The target was a CENP-V/GFA domain-containing protein from Rhodobacterales: MNSIVSGRCLCGASRYEFSNDVKFAIRCYCRDCQQISGGGHLPQIAVPSEAFSPRGNVKTYQTKSDAGNTVEVSFCGDCGSPLYKATSKMPDVKFLCAGSLAVDLVDEPFQKVFEDCRRVWDM

The starting binder was a nanobody, numbered sequentially along its chain: QVQLVESGGGLVQAGGSLRLSCAASGRSFDDYIMGWFRQAPGKERESVAAISTEGGITHYADSVKGRFTISRDNSKNTVYLQMNSLKPEDTAVYYCAAEDVRRYYRDPETQYWGQGTQVTVSS

Backbone model:
């Protein structure tokens, strides 16, 4: 297992690196996370912000959560792949979109959150 | 494909210092996470230090934290390990390793290793 891990977008123009210090992993069914992933939920891994470094053509979209927190969604400016997000509620972590990770870091199912928003076609 | 060659090993008294170098040849050194590993006789190879592609993130094993410093010079395709306050238990063969951050899930090769350089710390 490597102590520094990477992730990338579909086209390879955008990537990130971080210390393998996963704080927790969640599978979020909220509607915003559905929109971000383009699916029924967004699996994501929380890592310390201070040990996270993005590179390449990354673009950021800023929005507000239902609770009024600022949410920043970062994605590849060339191919649109979602990469990570941040929230003012938890400034010390970055939430990595699990599909962009180069390797699997958690070998157990992610904790489900906002399950009351789950679509009938999703599991 | 990358080839890695370590140098700078040798015999040193406890409390002394050594600086290891690892020269990389081949393409795209800037796209490799670099690391140092070591293996003492009769022991498993262990991670010592790692450094991100542009040097913004480093990681150290607890046993060397505060004594060893990893760095890189991408203009020279070289990664370094400065080893201070050396102890007899640091005696090992030290290996340079590289991991390509551009890989897809279908790529067959993800890590490259050097031949190793011996470090011996006498009492």

All structures and effects on binding here were computed rather than measured, and reflect how a prediction model judged the interface.

## Step 1: R103Q

R103Q, in the binder's CDR3, was predicted to disfavor binding. R103 had only grazed the target's R8, A102 and V103, yet with glutamine the model could not place the binder reliably. Such light contacts did not explain the loss, though the positive charge may have mattered. The starting design remained the running best.

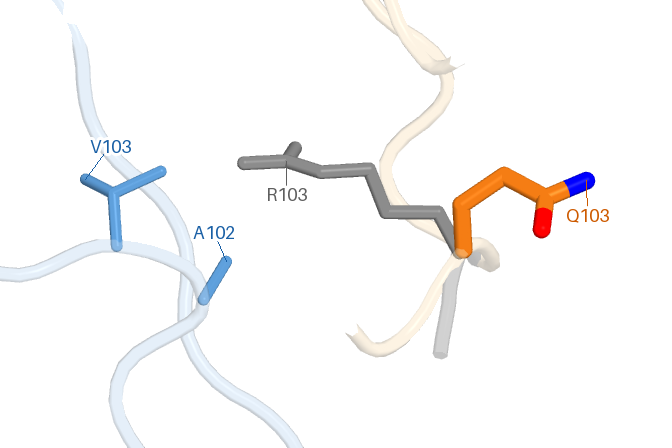
R103Q near the target's A102 and V103, with the old side chain gray, the new one orange and target residues blue. The close-ups each come from a single predicted structure, whose polar contacts are dashed; the text follows the consensus of the predictions, so the two can differ.

## Step 2: E54I

By the model's reckoning, the E54I variant was a far weaker binder than the running best. In CDR2, E54 had rested against the target's R55 and formed a salt bridge with it. Isoleucine cannot pair with a charge, which probably explained why no dependable binding pose emerged. E54 stayed.

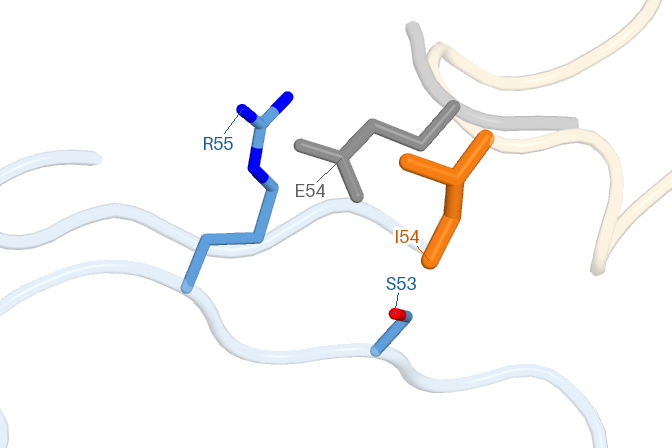
E54I with the target's S53 and R55.

## Step 3: I57R/V101T

In the modelled complex, I57R/V101T reduced affinity sharply. I57 in CDR2 had nestled among the target's I4, E17, F18, A51 and F52, while V101 in CDR3 lay against the target's S6 and R15. The variant had no trustworthy pose. A long, charged arginine may have suited the largely nonpolar patch poorly, and threonine made the other contact more polar, but neither swap could be blamed alone. Both were dropped.

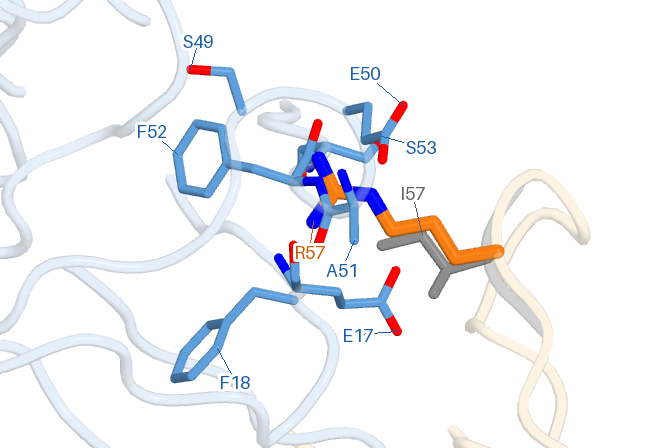
I57R, laid onto the earlier design's pose, with the target's E17, F18 and S49 through S53.

## Step 4: G56D

The binder was altered by G56D, and its predicted grip tightened. The CDR2 glycine had made no lasting contact, whereas aspartate hydrogen-bonded to the target's S53 and formed a salt bridge with its R55. That arginine now had a second acidic partner beside the binder's E54, a likely source of the gain.

Elsewhere, the binder's H59 gained a hydrogen bond to the target's S3, and its Y105 packed against and hydrogen-bonded to the target's D104. The binder's D31 lost its salt bridge to the target's R15, and I57 left the target's F18. The variant became the running best.

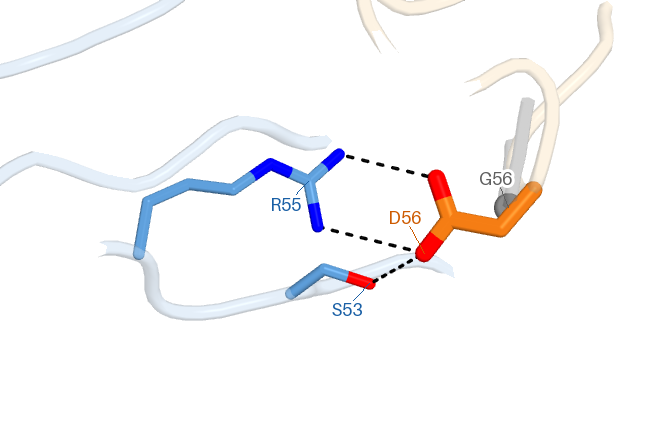
G56D with the target's S53 and R55.

## Step 5: E99L/Y104D

With E99L/Y104D swapped into CDR3, the binder ended up much stronger in the prediction. E99 had merely brushed the target's N2, while leucine made a nonpolar contact with the target's V5. Y104 had leaned on the target's R8, and aspartate turned that into a salt bridge while also touching the target's A102.

The binder's Y105 traded its contacts with the target's D104 for a backbone-to-backbone hydrogen bond with A102, and H59 reached the target's I4. Both swaps made chemical sense, but their shares of the gain could not be separated. Both were carried forward.

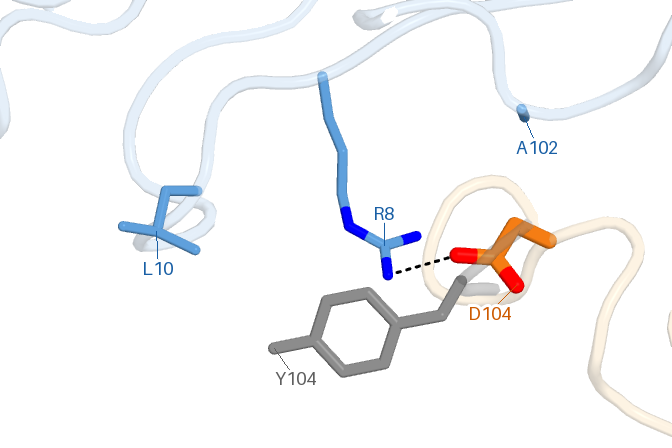
Y104D with the target's R8, L10 and A102.

## Step 6: M34Y

M34Y, in CDR1, was computed to work against binding. Methionine had just skimmed the target's N2, and tyrosine found no stable partner. The binder's Y105 picked up the target's V103, but L99 lost the target's V5, and R102 lost a backbone hydrogen bond to the target's R8. Position 34 usually faces a nanobody's core, so the bulky ring may have disturbed the loops indirectly. M34 was kept.

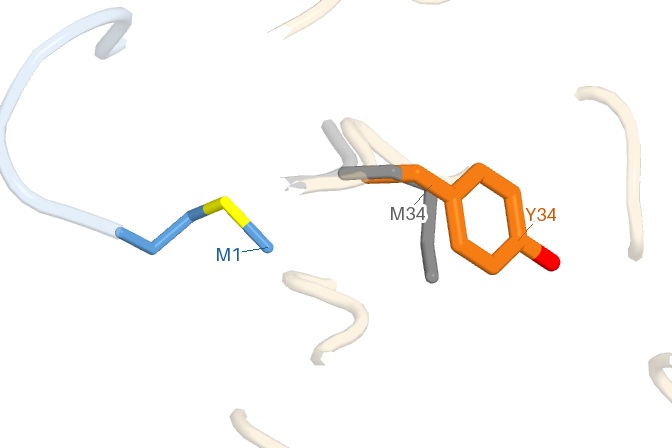
M34Y with the target's M1.

## Step 7: P108E

The model rated the P108E variant about as good a binder as the running best. Neither residue at this CDR3 position held on to the target. Nearby, the binder's R103 gained a backbone hydrogen bond to the target's R8, and Y105 packed against the target's V5 and hydrogen-bonded to the backbone of S6, while L99 lost V5. The rearranged contacts brought no net benefit, and the swap was not adopted.

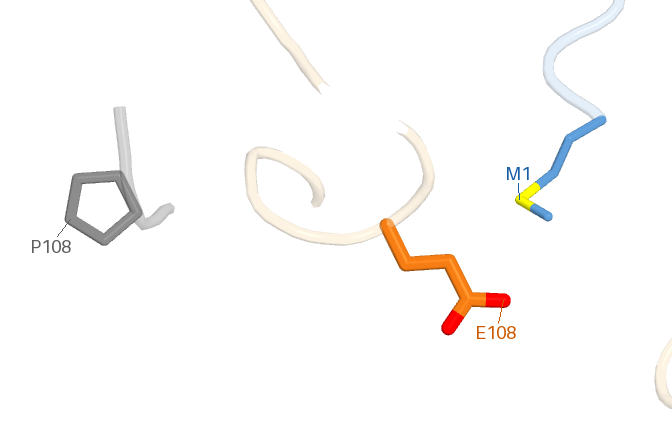
P108E near the target's M1, with the old binder laid onto the new pose.

## Step 8: D107G

For the predicted complex, D107G was an affinity-enhancing change. Neither aspartate nor glycine at this CDR3 position made steady contact with the target. The binder's Y105, however, settled against the target's M1 and V103, while L99 lost the target's V5 and R102 lost its backbone hydrogen bond to the target's R8.

Glycine's flexibility may have let the loop seat itself better. Still, similar shifts had accompanied the decline with M34Y, so contacts alone did not account for the gain. D107G joined the running best.

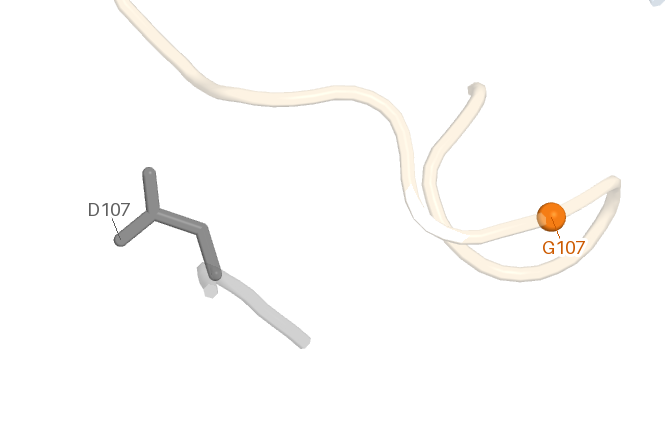
D107G, with the old binder laid onto the new pose and no target residue close enough to draw.

## Step 9: I33T/T53I

The binder received I33T/T53I, and its computed hold loosened greatly. I33 in CDR1 had covered the target's I4, V5 and E17. T53 in CDR2 had packed against that same E17 and hydrogen-bonded to it through both backbone and side chain. The model found no convincing pose for the variant. The pair shrank a nonpolar contact and removed a hydroxyl beside a carboxylate, and either could have been costly. Neither swap was kept.

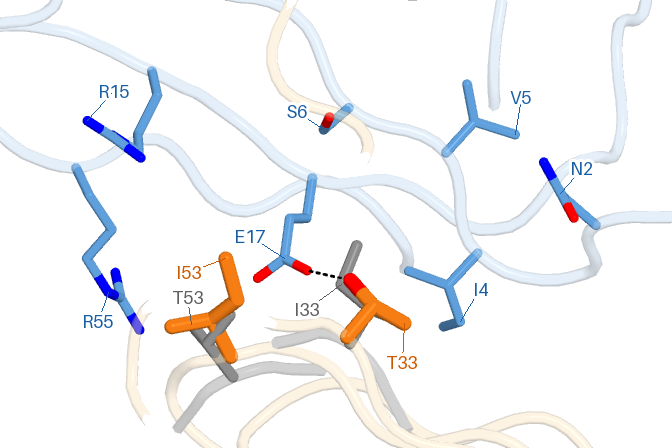
I33T/T53I with the target's N2, I4, V5, S6, R15, E17 and R55.

## Step 10: Y105N

Swapping in Y105N left a much weaker predicted binder. The CDR3 tyrosine had packed against the target's M1 and V103 and shared a backbone hydrogen bond with A102. Asparagine made only a backbone hydrogen bond to the target's R8. The binder's framework residue F37 also lost the target's M1, and the binder's D104 lost A102. Tyrosine had apparently held a whole cluster of contacts in place, and it was retained.

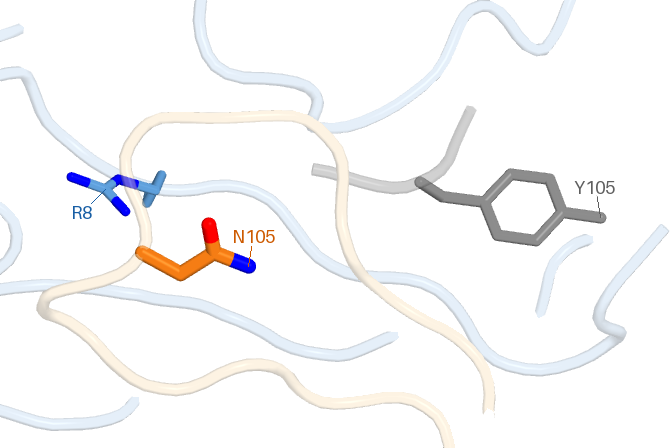
Y105N with the target's R8, the old binder laid onto the new pose.

## Step 11: I51L/Y105F

I51L/Y105F was predicted to disfavor binding strongly. At position 51 in CDR2, both residues scarcely reached the target's I4. F105 lay against the target's R8 and A102, giving up tyrosine's contacts. The binder's D104 lost both its salt bridge to R8 and its contact with A102, and F37 lost the target's M1, although the binder's Q111 gained a hydrogen bond to the target's N2.

An aromatic ring alone may not have been enough at position 105, but I51L could also have contributed. The pair was discarded.

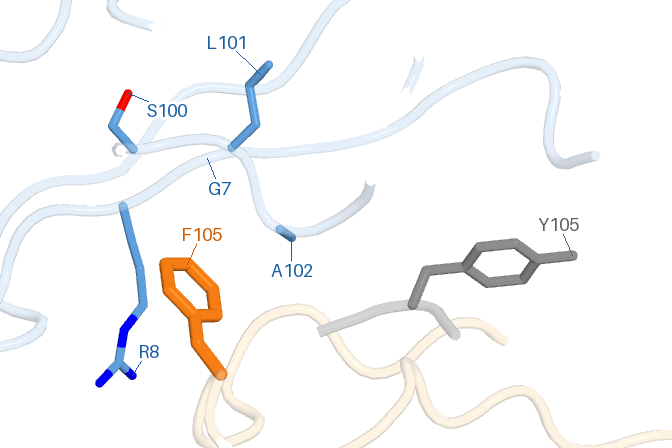
Y105F with the target's G7, R8, S100, L101 and A102, the old binder laid onto the new pose.

## Step 12: I33F/R102W

As modelled, the I33F/R102W variant bound far more weakly than the running best. I33 had fitted against the target's I4, V5 and E17, whereas R102 in CDR3 now only grazed the target's R8. With the two large rings, the binder's placement became uncertain. Phenylalanine may have crowded a site suited to isoleucine, or tryptophan may have upset CDR3. Neither went forward.

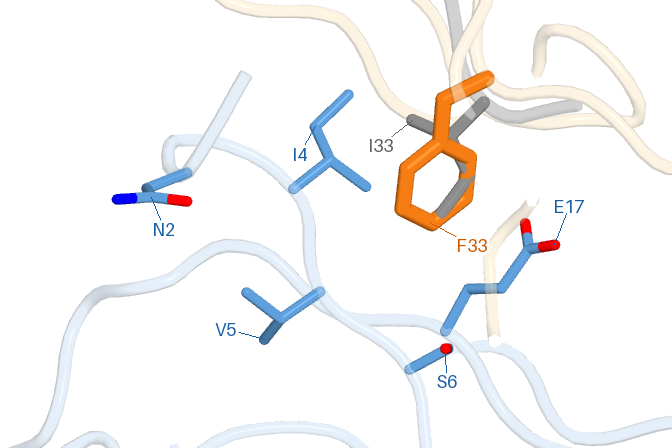
I33F with the target's N2, I4, V5, S6 and E17.

## Step 13: S52K/Y105L

In the computed complex, S52K/Y105L lowered affinity steeply. The small S52 in CDR2 had sat lightly against the target's I4, E17 and R55, and Y105 had engaged the target's M1, V103 and A102. No reliable pose was found. Lysine may have been too long or been repelled by R55, and losing tyrosine again was a plausible cause, but the effects were inseparable. The running best stood.

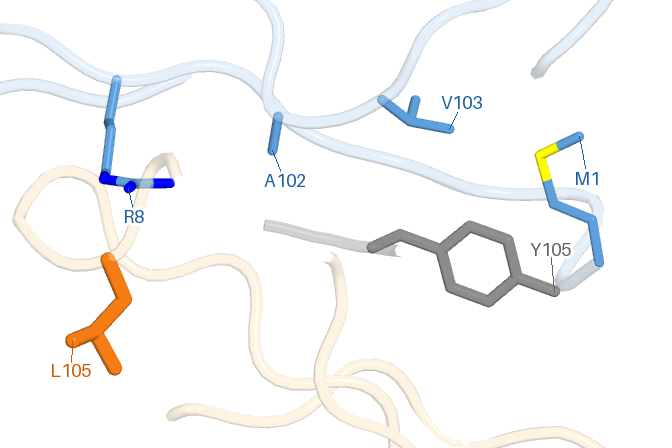
Y105L, laid onto the earlier design's pose, with the target's M1, R8, A102 and V103.

## Step 14: R103K

The binder was changed by R103K, and its predicted grip stayed about the same. Like arginine, lysine made only glancing contact with the target's R8 and A102. Together with the earlier decline for glutamine, this suggested that a long, positive side chain suited the position, although the two swaps were made in different designs. R103 was left in place.

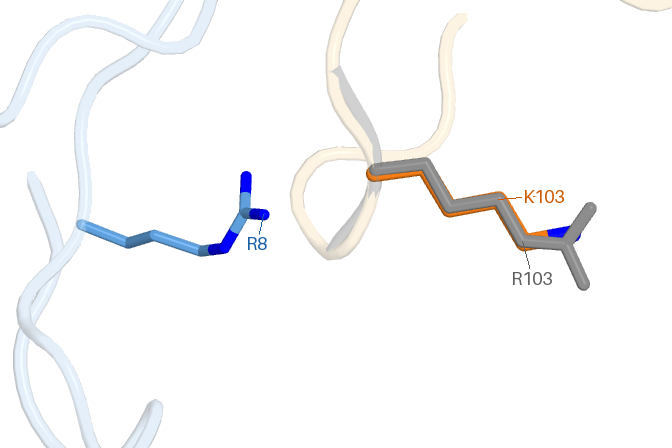
R103K with the target's R8.

## Step 15: I57L

With I57L swapped in, the binder was expected to bind much like the running best. Leucine kept the target's A51 and F52 and exchanged I4 for S53. The binder's F37, A50 and L99 gained contacts with the target's N2, S3 and V5, respectively, without overall benefit. The site seemed to accept either branched nonpolar residue, and I57 stayed.

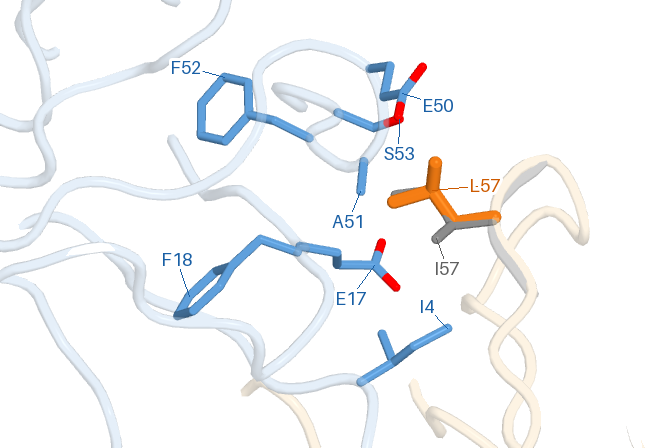
I57L with the target's I4, E17, F18 and E50 through S53.

## What the target wants

The best design was the one from step 8, carrying G56D/E99L/Y104D/D107G. It had a confidently modelled interface and was predicted to bind far better than the start.

Its sequence was: QVQLVESGGGLVQAGGSLRLSCAASGRSFDDYIMGWFRQAPGKERESVAAISTEGDITHYADSVKGRFTISRDNSKNTVYLQMNSLKPEDTAVYYCAALDVRRDYRGPETQYWGQGTQVTVSS

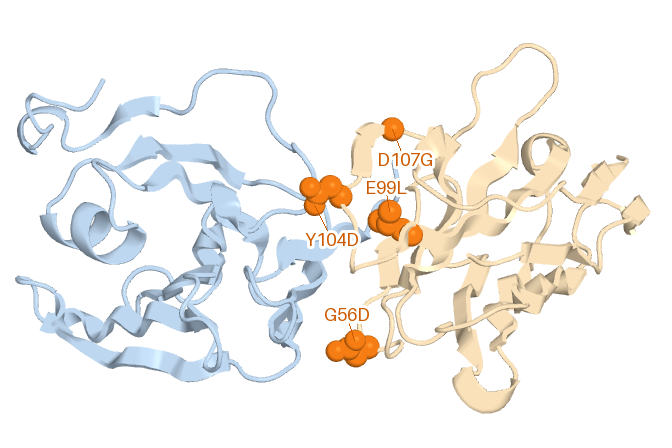
The final complex, with the target pale blue, the binder pale orange and side chains that differ from the start as orange spheres.

The predictions favored acidic side chains opposite two target arginines: the binder's E54 and D56 at R55, and its D104 at R8, though that swap was tested only alongside E99L. They favored medium-sized nonpolar residues at binder positions 33 and 57, around the target's I4, V5, A51 and F52, with leucine tolerated at 57. The binder's T53 supplied hydrogen bonds to the target's E17, H59 engaged the target's S3 and I4, and V101 lay against the target's S6 and R15.

In CDR3, the predictions favored tyrosine at 105 against the target's M1, A102 and V103, a positive residue at 103, and glycine at 107. They argued against removing the acid at 54, placing tyrosine at 34 or replacing Y105. Changing I33, or introducing positive charges at 52 or 57, also fared badly, although only in paired swaps.